Designing a nanobody against a ubiquitin-like domain

The starting design is a nanobody (VHH) of 115 residues that sits with its second binding loop, CDR2, along an exposed strand and the neighbouring helix of the target, a ubiquitin-like domain-containing protein from Flavobacteriaceae. All structures and binding effects described here are computed predictions rather than results measured in a laboratory.

Target sequence: MADVTVNFKHPTDGRVISVTLDDSMTGQEVIGELIANEFVPASSEGYNIAIKGGRQLTNGKTLLENEVKDNDTIRVIPATDAGNITF

Starting nanobody sequence: EVQLVESGGGLVQTGDSLRLSCAASGSDLDDDIFAWFRQAPGKQRELVARVRSPSFRIYADFAKVRFTISRDTAKQTVYLQMSSLRPEDTAVYYCAVPRHGLWYWGQGTQVTVSS

Modelled complex:
């Protein structure tokens, strides 16, 4: 396993944080850490994450399996009750 | 109650490296967020880095290339490894822990980088 450094963009206020994390973490584990670090609030609908200008990550796969690269910007996307999960 | 003691600051030259340490004591520290902040003369205190899980380390943009936060849970110690130091890194560096809406701060350690 190896470290990767990425930027997360907040869904509503545009804040960006840089994070160094283990590329063996799954998308779901990453979302859990964003909540635990109070970057985004806990949500019963959950979140998705997507590379800015690119594909949404699969939450059940690791960052390595999702082909995340150093300096990727990842948008945090809240799900909603109204329509189910969007990409 | 959390007590934090920073150490490792000093006078260094541009390009040098320096490692700051933050010794923490208190109960139930394993799930706490630990942060390094810095405050330069005449400026507001600003976040440098933070960590809760050792595998998920958050940095300010200016720090993400040159600084590394790490945590040794067994020693209850948090480190900030600073490399390629520049005069603008001159500041008092503080270790901090947020708990229940309250921030606990150390006394700070001075880092001075000469040109």
């Amino acid at each position: 396993m190896a470290d990767v450094t990425v930027n997360f963009k907040h869904p509503t206020d545009g804040r960006v944080i840089s994070v160094t994390l283990d590329d063996s973490m799954t998308g779901q584990e990453v979302i859990g850490e964003l909540i635990a670090n109070e970057f985004v609030p806990a949500s019963s609908e959950g979140y998705n994450i997507a590379i800015k200008g690119g594909r949404q990550l699969t939450n059940g796969k690791t960052l390595l399996e999702n082909e995340v690269k150093d300096n990727d910007t990842i948008r945090v996307i809240p799900a909603t009750d109204a329509g189910n999960i969007t990409f | 109650e959390v007590q934090l003691v920073e150490s490792g600051g000093g006078l260094v030259q541009t390009g040098d490296s320096l490692r700051l340490s933050c010794a923490a004591s208190g109960s139930d520290l394993d799930d706490d967020i630990f942060a390094w902040f810095r405050q330069a003369p005449g400026k507001q205190r600003e976040l440098v880095a933070r960590v809760r899980s050792p595998s998920f380390r958050i940095y300010a943009d200016f720090a993400k290339v040159r600084f590394t936060i790490s945590r040794d849970t067994a020693k209850q110690t948090v480190y900030l490894q600073m490399s390629s130091l520049r005069p603008e890194d001159t500041a008092v560096y503080y270790c901090a822990v947020p708990r229940h809406g309250l921030w606990y701060w150390g006394q700070g350690t001075q880092v001075t980088v000469s040109s």

Residues are numbered sequentially along each chain, not by an antibody numbering scheme. The binder's S55, R57 and Y59 form backbone-to-backbone hydrogen bonds with the target's D22, T20 and S18, respectively, pairing up like adjacent strands of a sheet. Between them, the binder's F56 lies against the target's V19, L21, M25, E33 and L34, and its I58 against I17 and N37. The binder's R52 forms a salt bridge with the target's E33 and touches A36, while its R57 forms a salt bridge with D3. The binder's R50 donates a hydrogen bond to the backbone of the target's N37, and its framework residue K64 rests on S18.

Each design makes one replacement in the binder and is compared with the baseline, the best design up to that point. At first, the baseline is the starting design.

The replacement S55T, in CDR2, is predicted to bind far worse. S55 makes a backbone hydrogen bond with the target's D22, but with threonine there the complex cannot be placed reliably. Threonine keeps the hydroxyl and adds a methyl group on the beta carbon, right beside the main chain. That branch may disturb the backbone shape needed to meet D22. Serine stays.

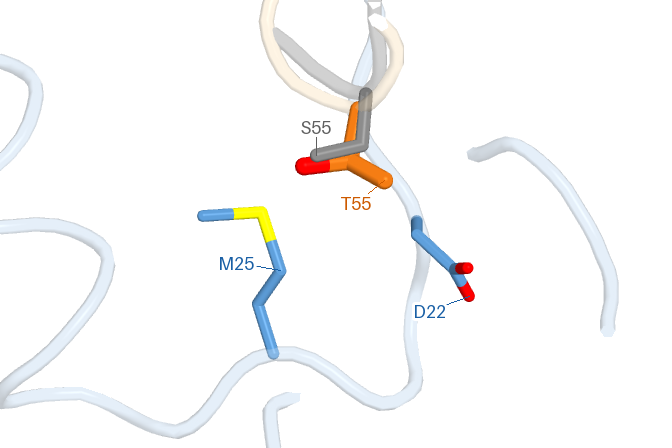
S55T near the target's D22 and M25, with the old side chain in gray, the new one in orange and target residues in blue. Dashes in these pictures mark polar contacts in a single prediction; the description keeps to bonds found in a majority of the models.

With R50K, also in CDR2, predicted binding is stronger. Lysine keeps the positive charge and the hydrogen bond that arginine makes to the backbone of the target's N37. Elsewhere, the binder's R57 gains a side-chain contact with the target's T20. The smaller end group of lysine may let the loop settle more closely, though the unchanged bond at position 50 does not itself explain the gain. K50 becomes part of the baseline.

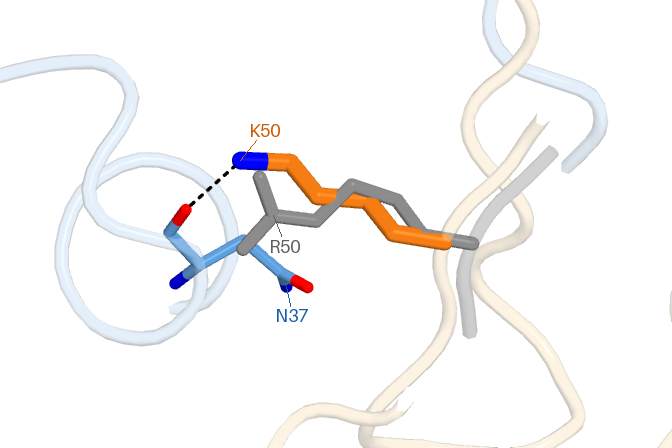
R50K beside the target's N37.

R57E is predicted to be severely damaging. In the baseline, R57 forms a salt bridge with the target's D3, lies against T20 and bonds to its backbone. The glutamate design has no dependable binding arrangement. Reversing the charge removes the attraction to D3 and would put two acids near each other, a likely cause of the loss. Arginine is retained.

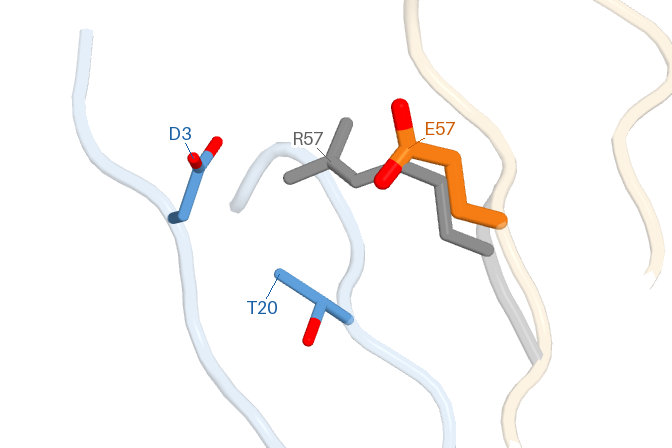
R57E with the target's D3 and T20.

The V51T design is predicted to bind worse. Valine and threonine have nearly the same shape, and either only grazes the target's N37 from this CDR2 position. The differences appear in the binder's other residues. R52 loses its salt bridge with the target's E33 and gains a backbone hydrogen bond to N37, while F56 loses a contact with the target's V30 and picks up F8. A polar group at position 51 may shift the loop, so that a residue with little contact of its own affects its neighbours. The baseline keeps valine.

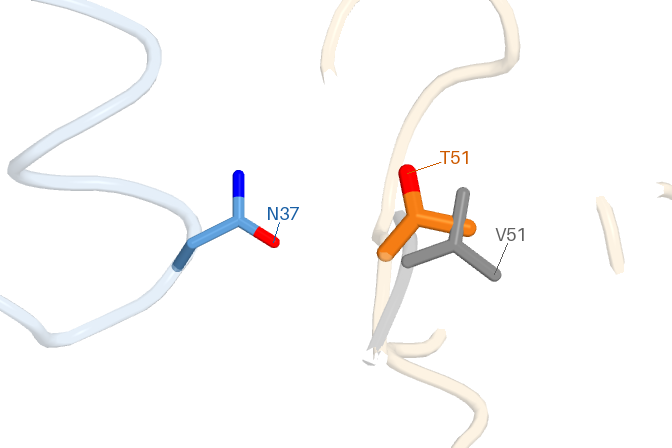
V51T next to the target's N37.

Predicted binding is much weaker with I58F. The CDR2 isoleucine fits against the target's I17, on the strand, and N37, on the helix, whereas the phenylalanine design yields no trustworthy model of the complex. Both side chains are hydrophobic, so the difficulty is probably shape: a broad, rigid ring may not fit where a compact branched chain does. The replacement is dropped.

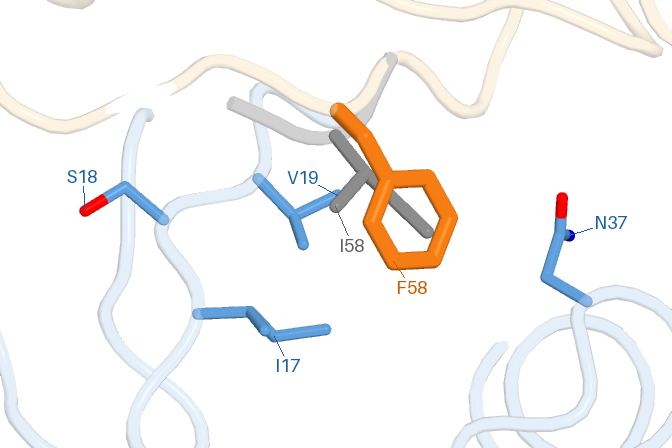
I58F among the target's I17, S18, V19 and N37.

At the same position, I58E is predicted to bind far worse. The isoleucine contacts with the target's I17 and N37 again give way to an uncertain placement. Glutamate would bring a charge against a partly hydrophobic surface, where it would probably give up water without finding a positive partner. I58 remains.

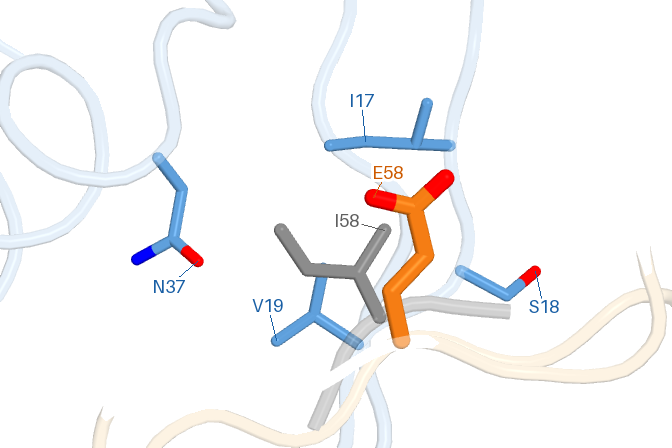
I58E among the target's I17, S18, V19 and N37.

S53I, in CDR2, is predicted to be advantageous. Serine only brushes the target's E33, while the larger isoleucine rests against it. Although glutamate ends in a charge, its stem is made of nonpolar methylene groups, and covering these may account for the gain. The baseline now carries K50 and I53.

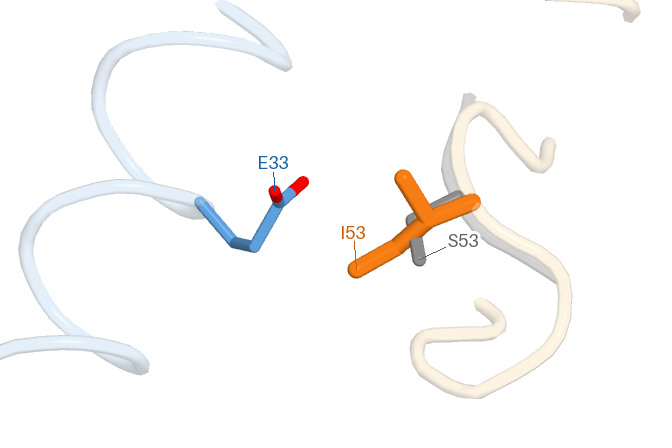
S53I beside the target's E33.

Replacing that isoleucine, in I53T, gives weaker predicted binding. Threonine still touches the target's E33 and even adds a hydrogen bond to it, but the binder's S55 loses its backbone bond with D22. An exposed hydrogen bond often gains little, because water can satisfy the same groups. Here it apparently does not make up for the smaller nonpolar surface and the disturbed strand pairing. Isoleucine stays.

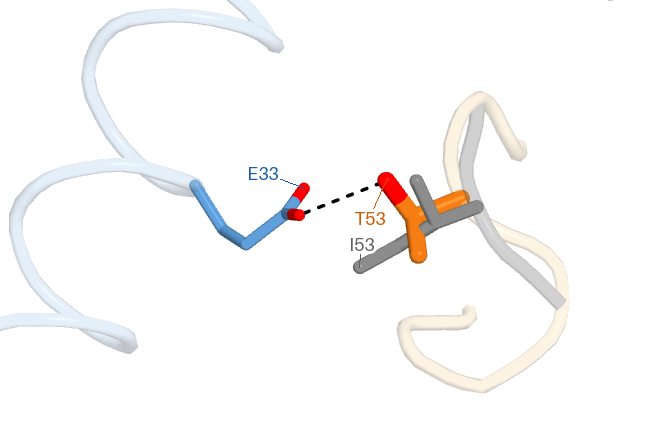
I53T beside the target's E33.

The R57D design is predicted to bind much worse. Arginine's salt bridge with the target's D3 and its contacts with T20 are replaced by no reliable arrangement at all. Aspartate is shorter than glutamate, yet the result is the same, which suggests that the trouble lies in exchanging a long, positive side chain for an acid near D3. The baseline keeps R57.

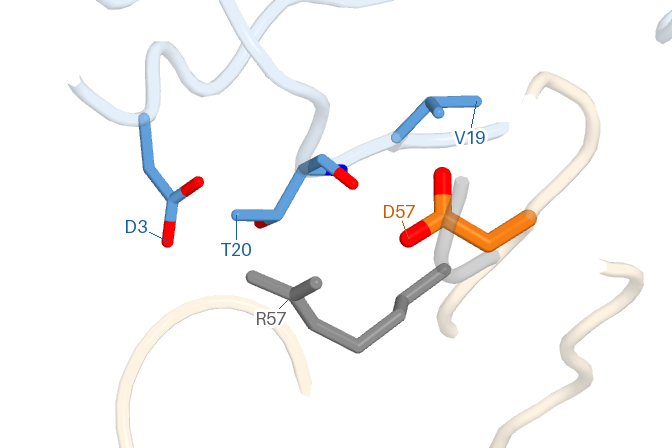
R57D, laid onto the earlier design's pose, with the target's D3, V19 and T20.

I58Q is predicted to bind worse. Glutamine keeps the contact with the target's I17 and touches V19, but leaves N37. The surroundings also rearrange: the binder's F56 loses the target's M25 and V30 and gains N37, its S55 picks up M25, and its K64 comes away from S18. A neutral, flexible side chain can evidently be accommodated, but its polar amide seems to suit this surface less well than isoleucine does. It is not carried forward.

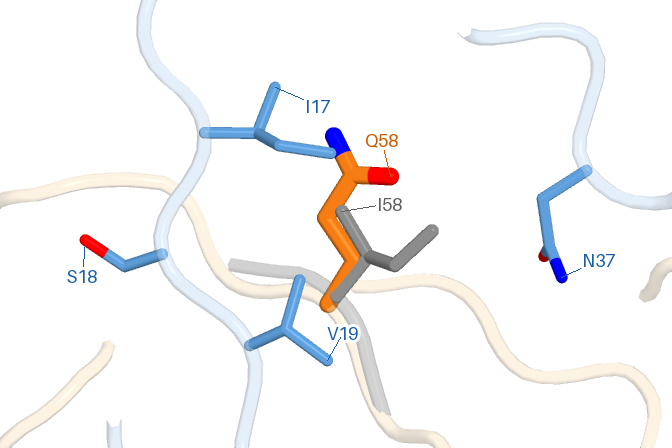
I58Q among the target's I17, S18, V19 and N37.

For S55F, predicted binding is far weaker. Where serine makes its backbone bond with the target's D22, phenylalanine leaves the placement of the binder unresolved. Its rigid ring may be hard to accommodate near the target's D22 and M25, though without a dependable structure this is only a guess. S55 is kept.

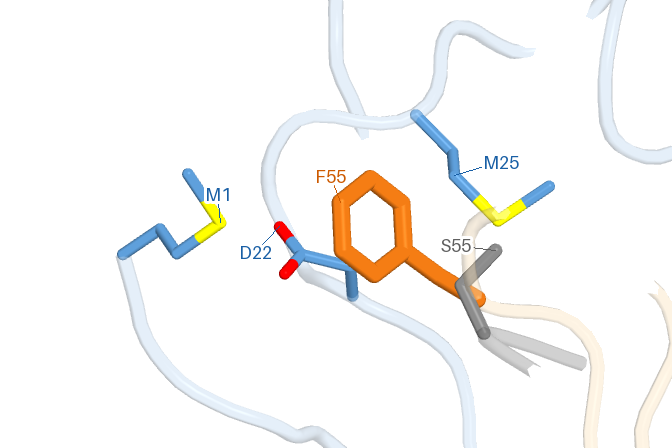
S55F near the target's M1, D22 and M25.

P98R, in the third binding loop, CDR3, is predicted to bind better. Proline has no consistent contact with the target. Arginine reaches E38, in the target's loop just beyond the helix, lying against it and forming a salt bridge. The long, positive side chain probably helps by adding an attachment point outside CDR2. R98 joins K50 and I53 in the baseline.

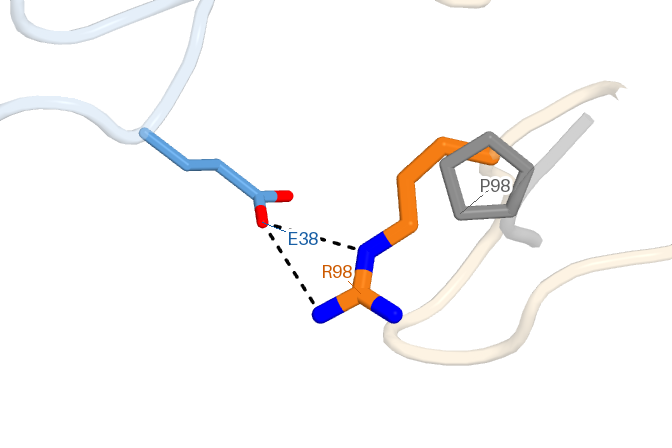
P98R with the target's E38.

F56M is predicted to be damaging. The CDR2 phenylalanine lies between the target's strand and helix, touching V19, L21, M25, V30, E33 and L34. Methionine keeps much of this but loses M25 and V30, while the binder's S55 gains a contact with the target's D22. A slim, flexible chain probably fills this largely hydrophobic hollow less completely than a ring. Phenylalanine is retained.

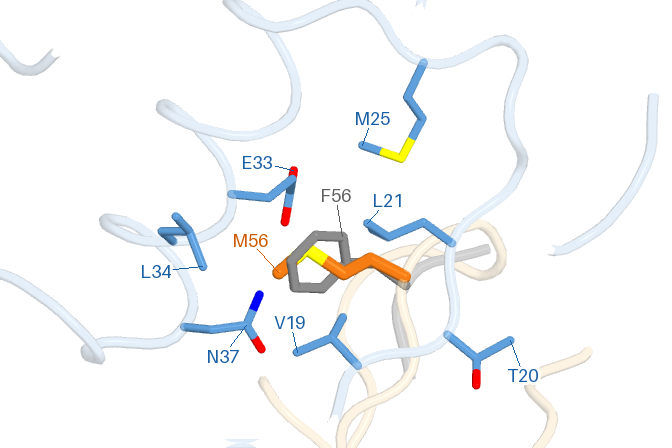
F56M with the target's V19, T20, L21, M25, E33, L34 and N37.

The F56V design also has weaker predicted binding. Valine touches the target's L21, M25 and E33 but no longer reaches V19, V30 or L34, and the binder's S55 loses its backbone bond with D22. Being hydrophobic appears insufficient here when the side chain is too short to fill the space. The baseline is unchanged.

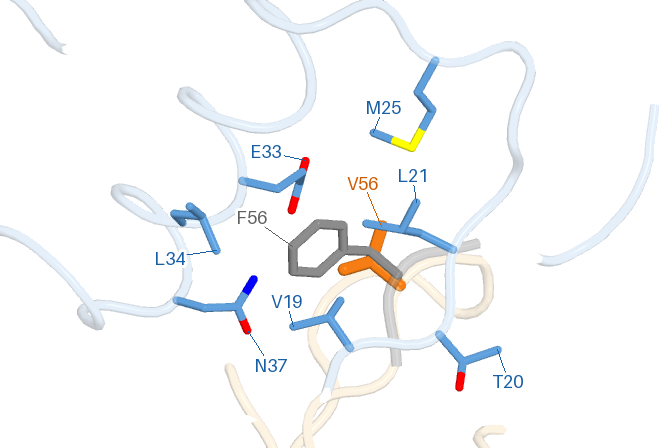
F56V with the target's V19, T20, L21, M25, E33, L34 and N37.

P54E is predicted to be tolerated, leaving binding about the same. Neither proline nor glutamate at this CDR2 position makes a lasting contact with the target, and the only addition is a contact between the binder's S55 and the target's D22. A new negative charge seems to matter little when it is held clear of the target's acids. With no clear gain, the baseline keeps proline.

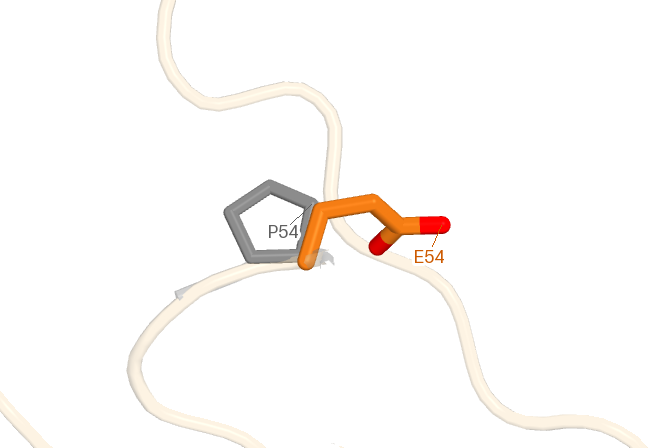
P54E, with no target residue close enough to be drawn.

With R98E, the nanobody is predicted to bind worse. Arginine's close contact and salt bridge with the target's E38 are lost, and glutamate places a like charge near that residue. Together with the result for proline, this supports the inference that a positive charge is what makes position 98 useful. R98 stays.

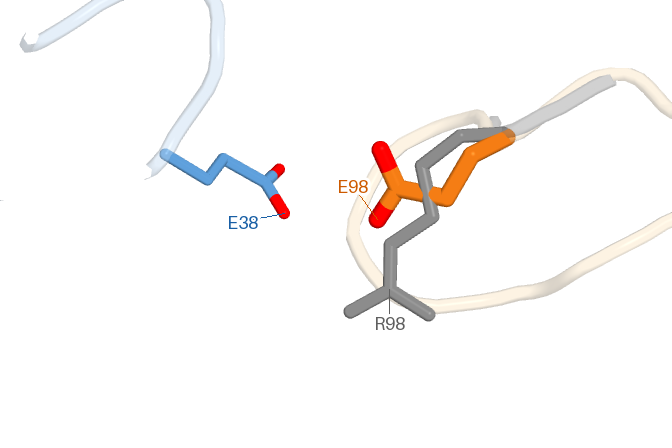
R98E with the target's E38.

F56I is predicted to be strongly damaging. Isoleucine touches the target's V19, L21 and E33, but loses the contacts that phenylalanine has with M25, V30 and L34. As with methionine and valine, incomplete filling of the hollow is a plausible cause, although the contacts do not explain why isoleucine fares worse than the smaller valine. F56 remains in the baseline.

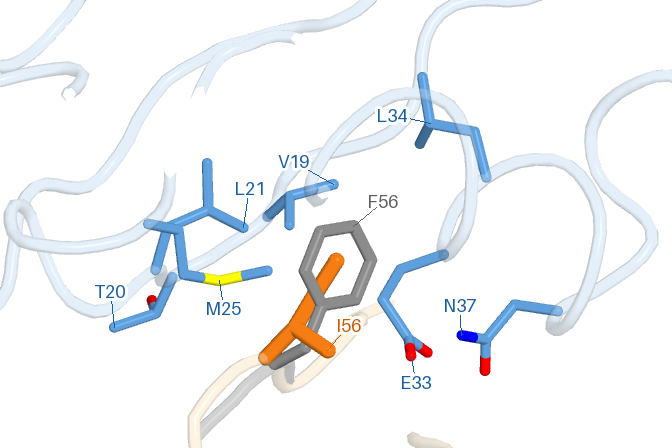
F56I with the target's V19, T20, L21, M25, E33, L34 and N37.

Predicted binding falls sharply with I58H. In the current baseline, isoleucine touches the target's I17, V19 and N37, whereas histidine keeps only I17. The binder's F56 gains contacts with the target's F8 and N37, and its K64 gains a hydrogen bond to S18, but these evidently do not compensate. Histidine is both a rigid ring and polar, combining features that seem unsuitable in the other replacements here. Isoleucine is kept.

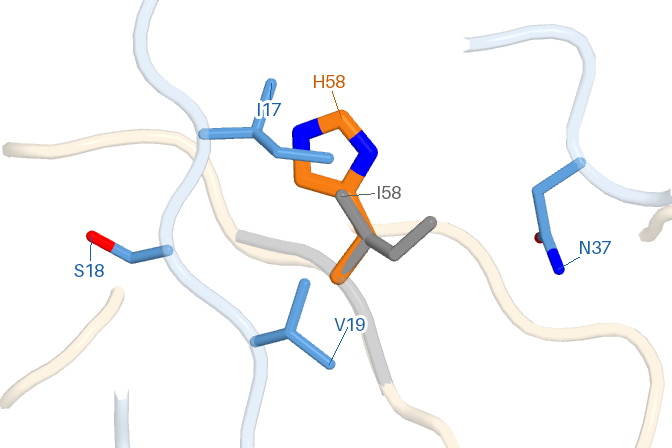
I58H among the target's I17, S18, V19 and N37.

S55L is predicted to be tolerated, with essentially no change in binding. Leucine preserves the backbone hydrogen bond with the target's D22 and adds a side-chain contact with it, while the binder's I58 loses its contact with V19. Size alone therefore cannot explain the results with threonine and phenylalanine. Leucine has neither a branch on the beta carbon nor a rigid ring, which may be why it fits, although those designs were made on earlier baselines. Serine is retained.

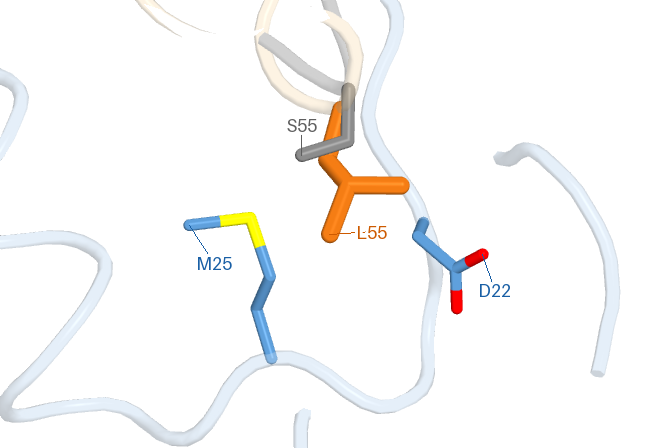
S55L near the target's D22 and M25.

The best design overall carries R50K, S53I and P98R, and is predicted to bind far better than the starting nanobody. Its interface is modelled with confidence. It preserves the original strand pairing and includes contacts from the binder's I33, in CDR1, to the target's N37 and E38.

Final nanobody sequence: EVQLVESGGGLVQTGDSLRLSCAASGSDLDDDIFAWFRQAPGKQRELVAKVRIPSFRIYADFAKVRFTISRDTAKQTVYLQMSSLRPEDTAVYYCAVRRHGLWYWGQGTQVTVSS

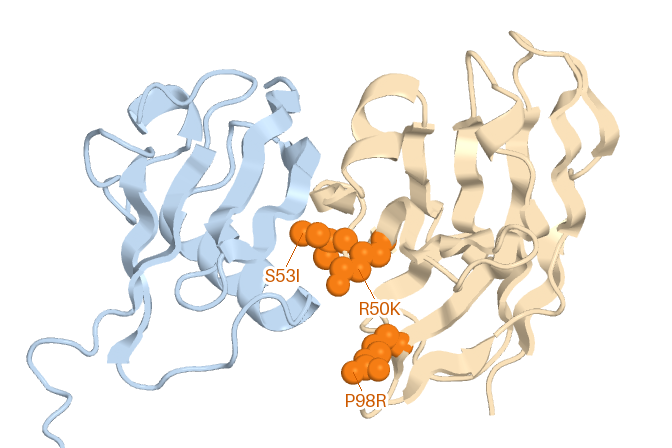
The whole final complex, with the target in pale blue, the binder in pale orange and the side chains that differ from the start as orange spheres.

For this target, the predictions favor a binder whose CDR2 backbone pairs with the target's S18, T20 and D22 through positions 59, 57 and 55, with well-fitted hydrophobic side chains in between. Position 56 does best with phenylalanine, which fills the hollow between strand and helix more fully than methionine, valine or isoleucine. Position 58 does best with compact, nonpolar isoleucine, and the rings and polar or charged side chains tried there are all disfavored. Position 55 accepts serine or leucine, but threonine and phenylalanine should be avoided.

Around this core, the predictions favor positive side chains facing the target's acids: the binder's R57 at D3, R52 at E33 and R98 at E38. Acidic residues should be kept away from positions 57 and 98, although glutamate is tolerated at position 54, clear of the target. Lysine is preferred to arginine at position 50, beside the backbone of the target's N37. Finally, nonpolar valine at position 51 and isoleucine at position 53 are preferred to threonine, which in each case brings a new hydrogen bond to the interface but costs an existing salt bridge or backbone bond.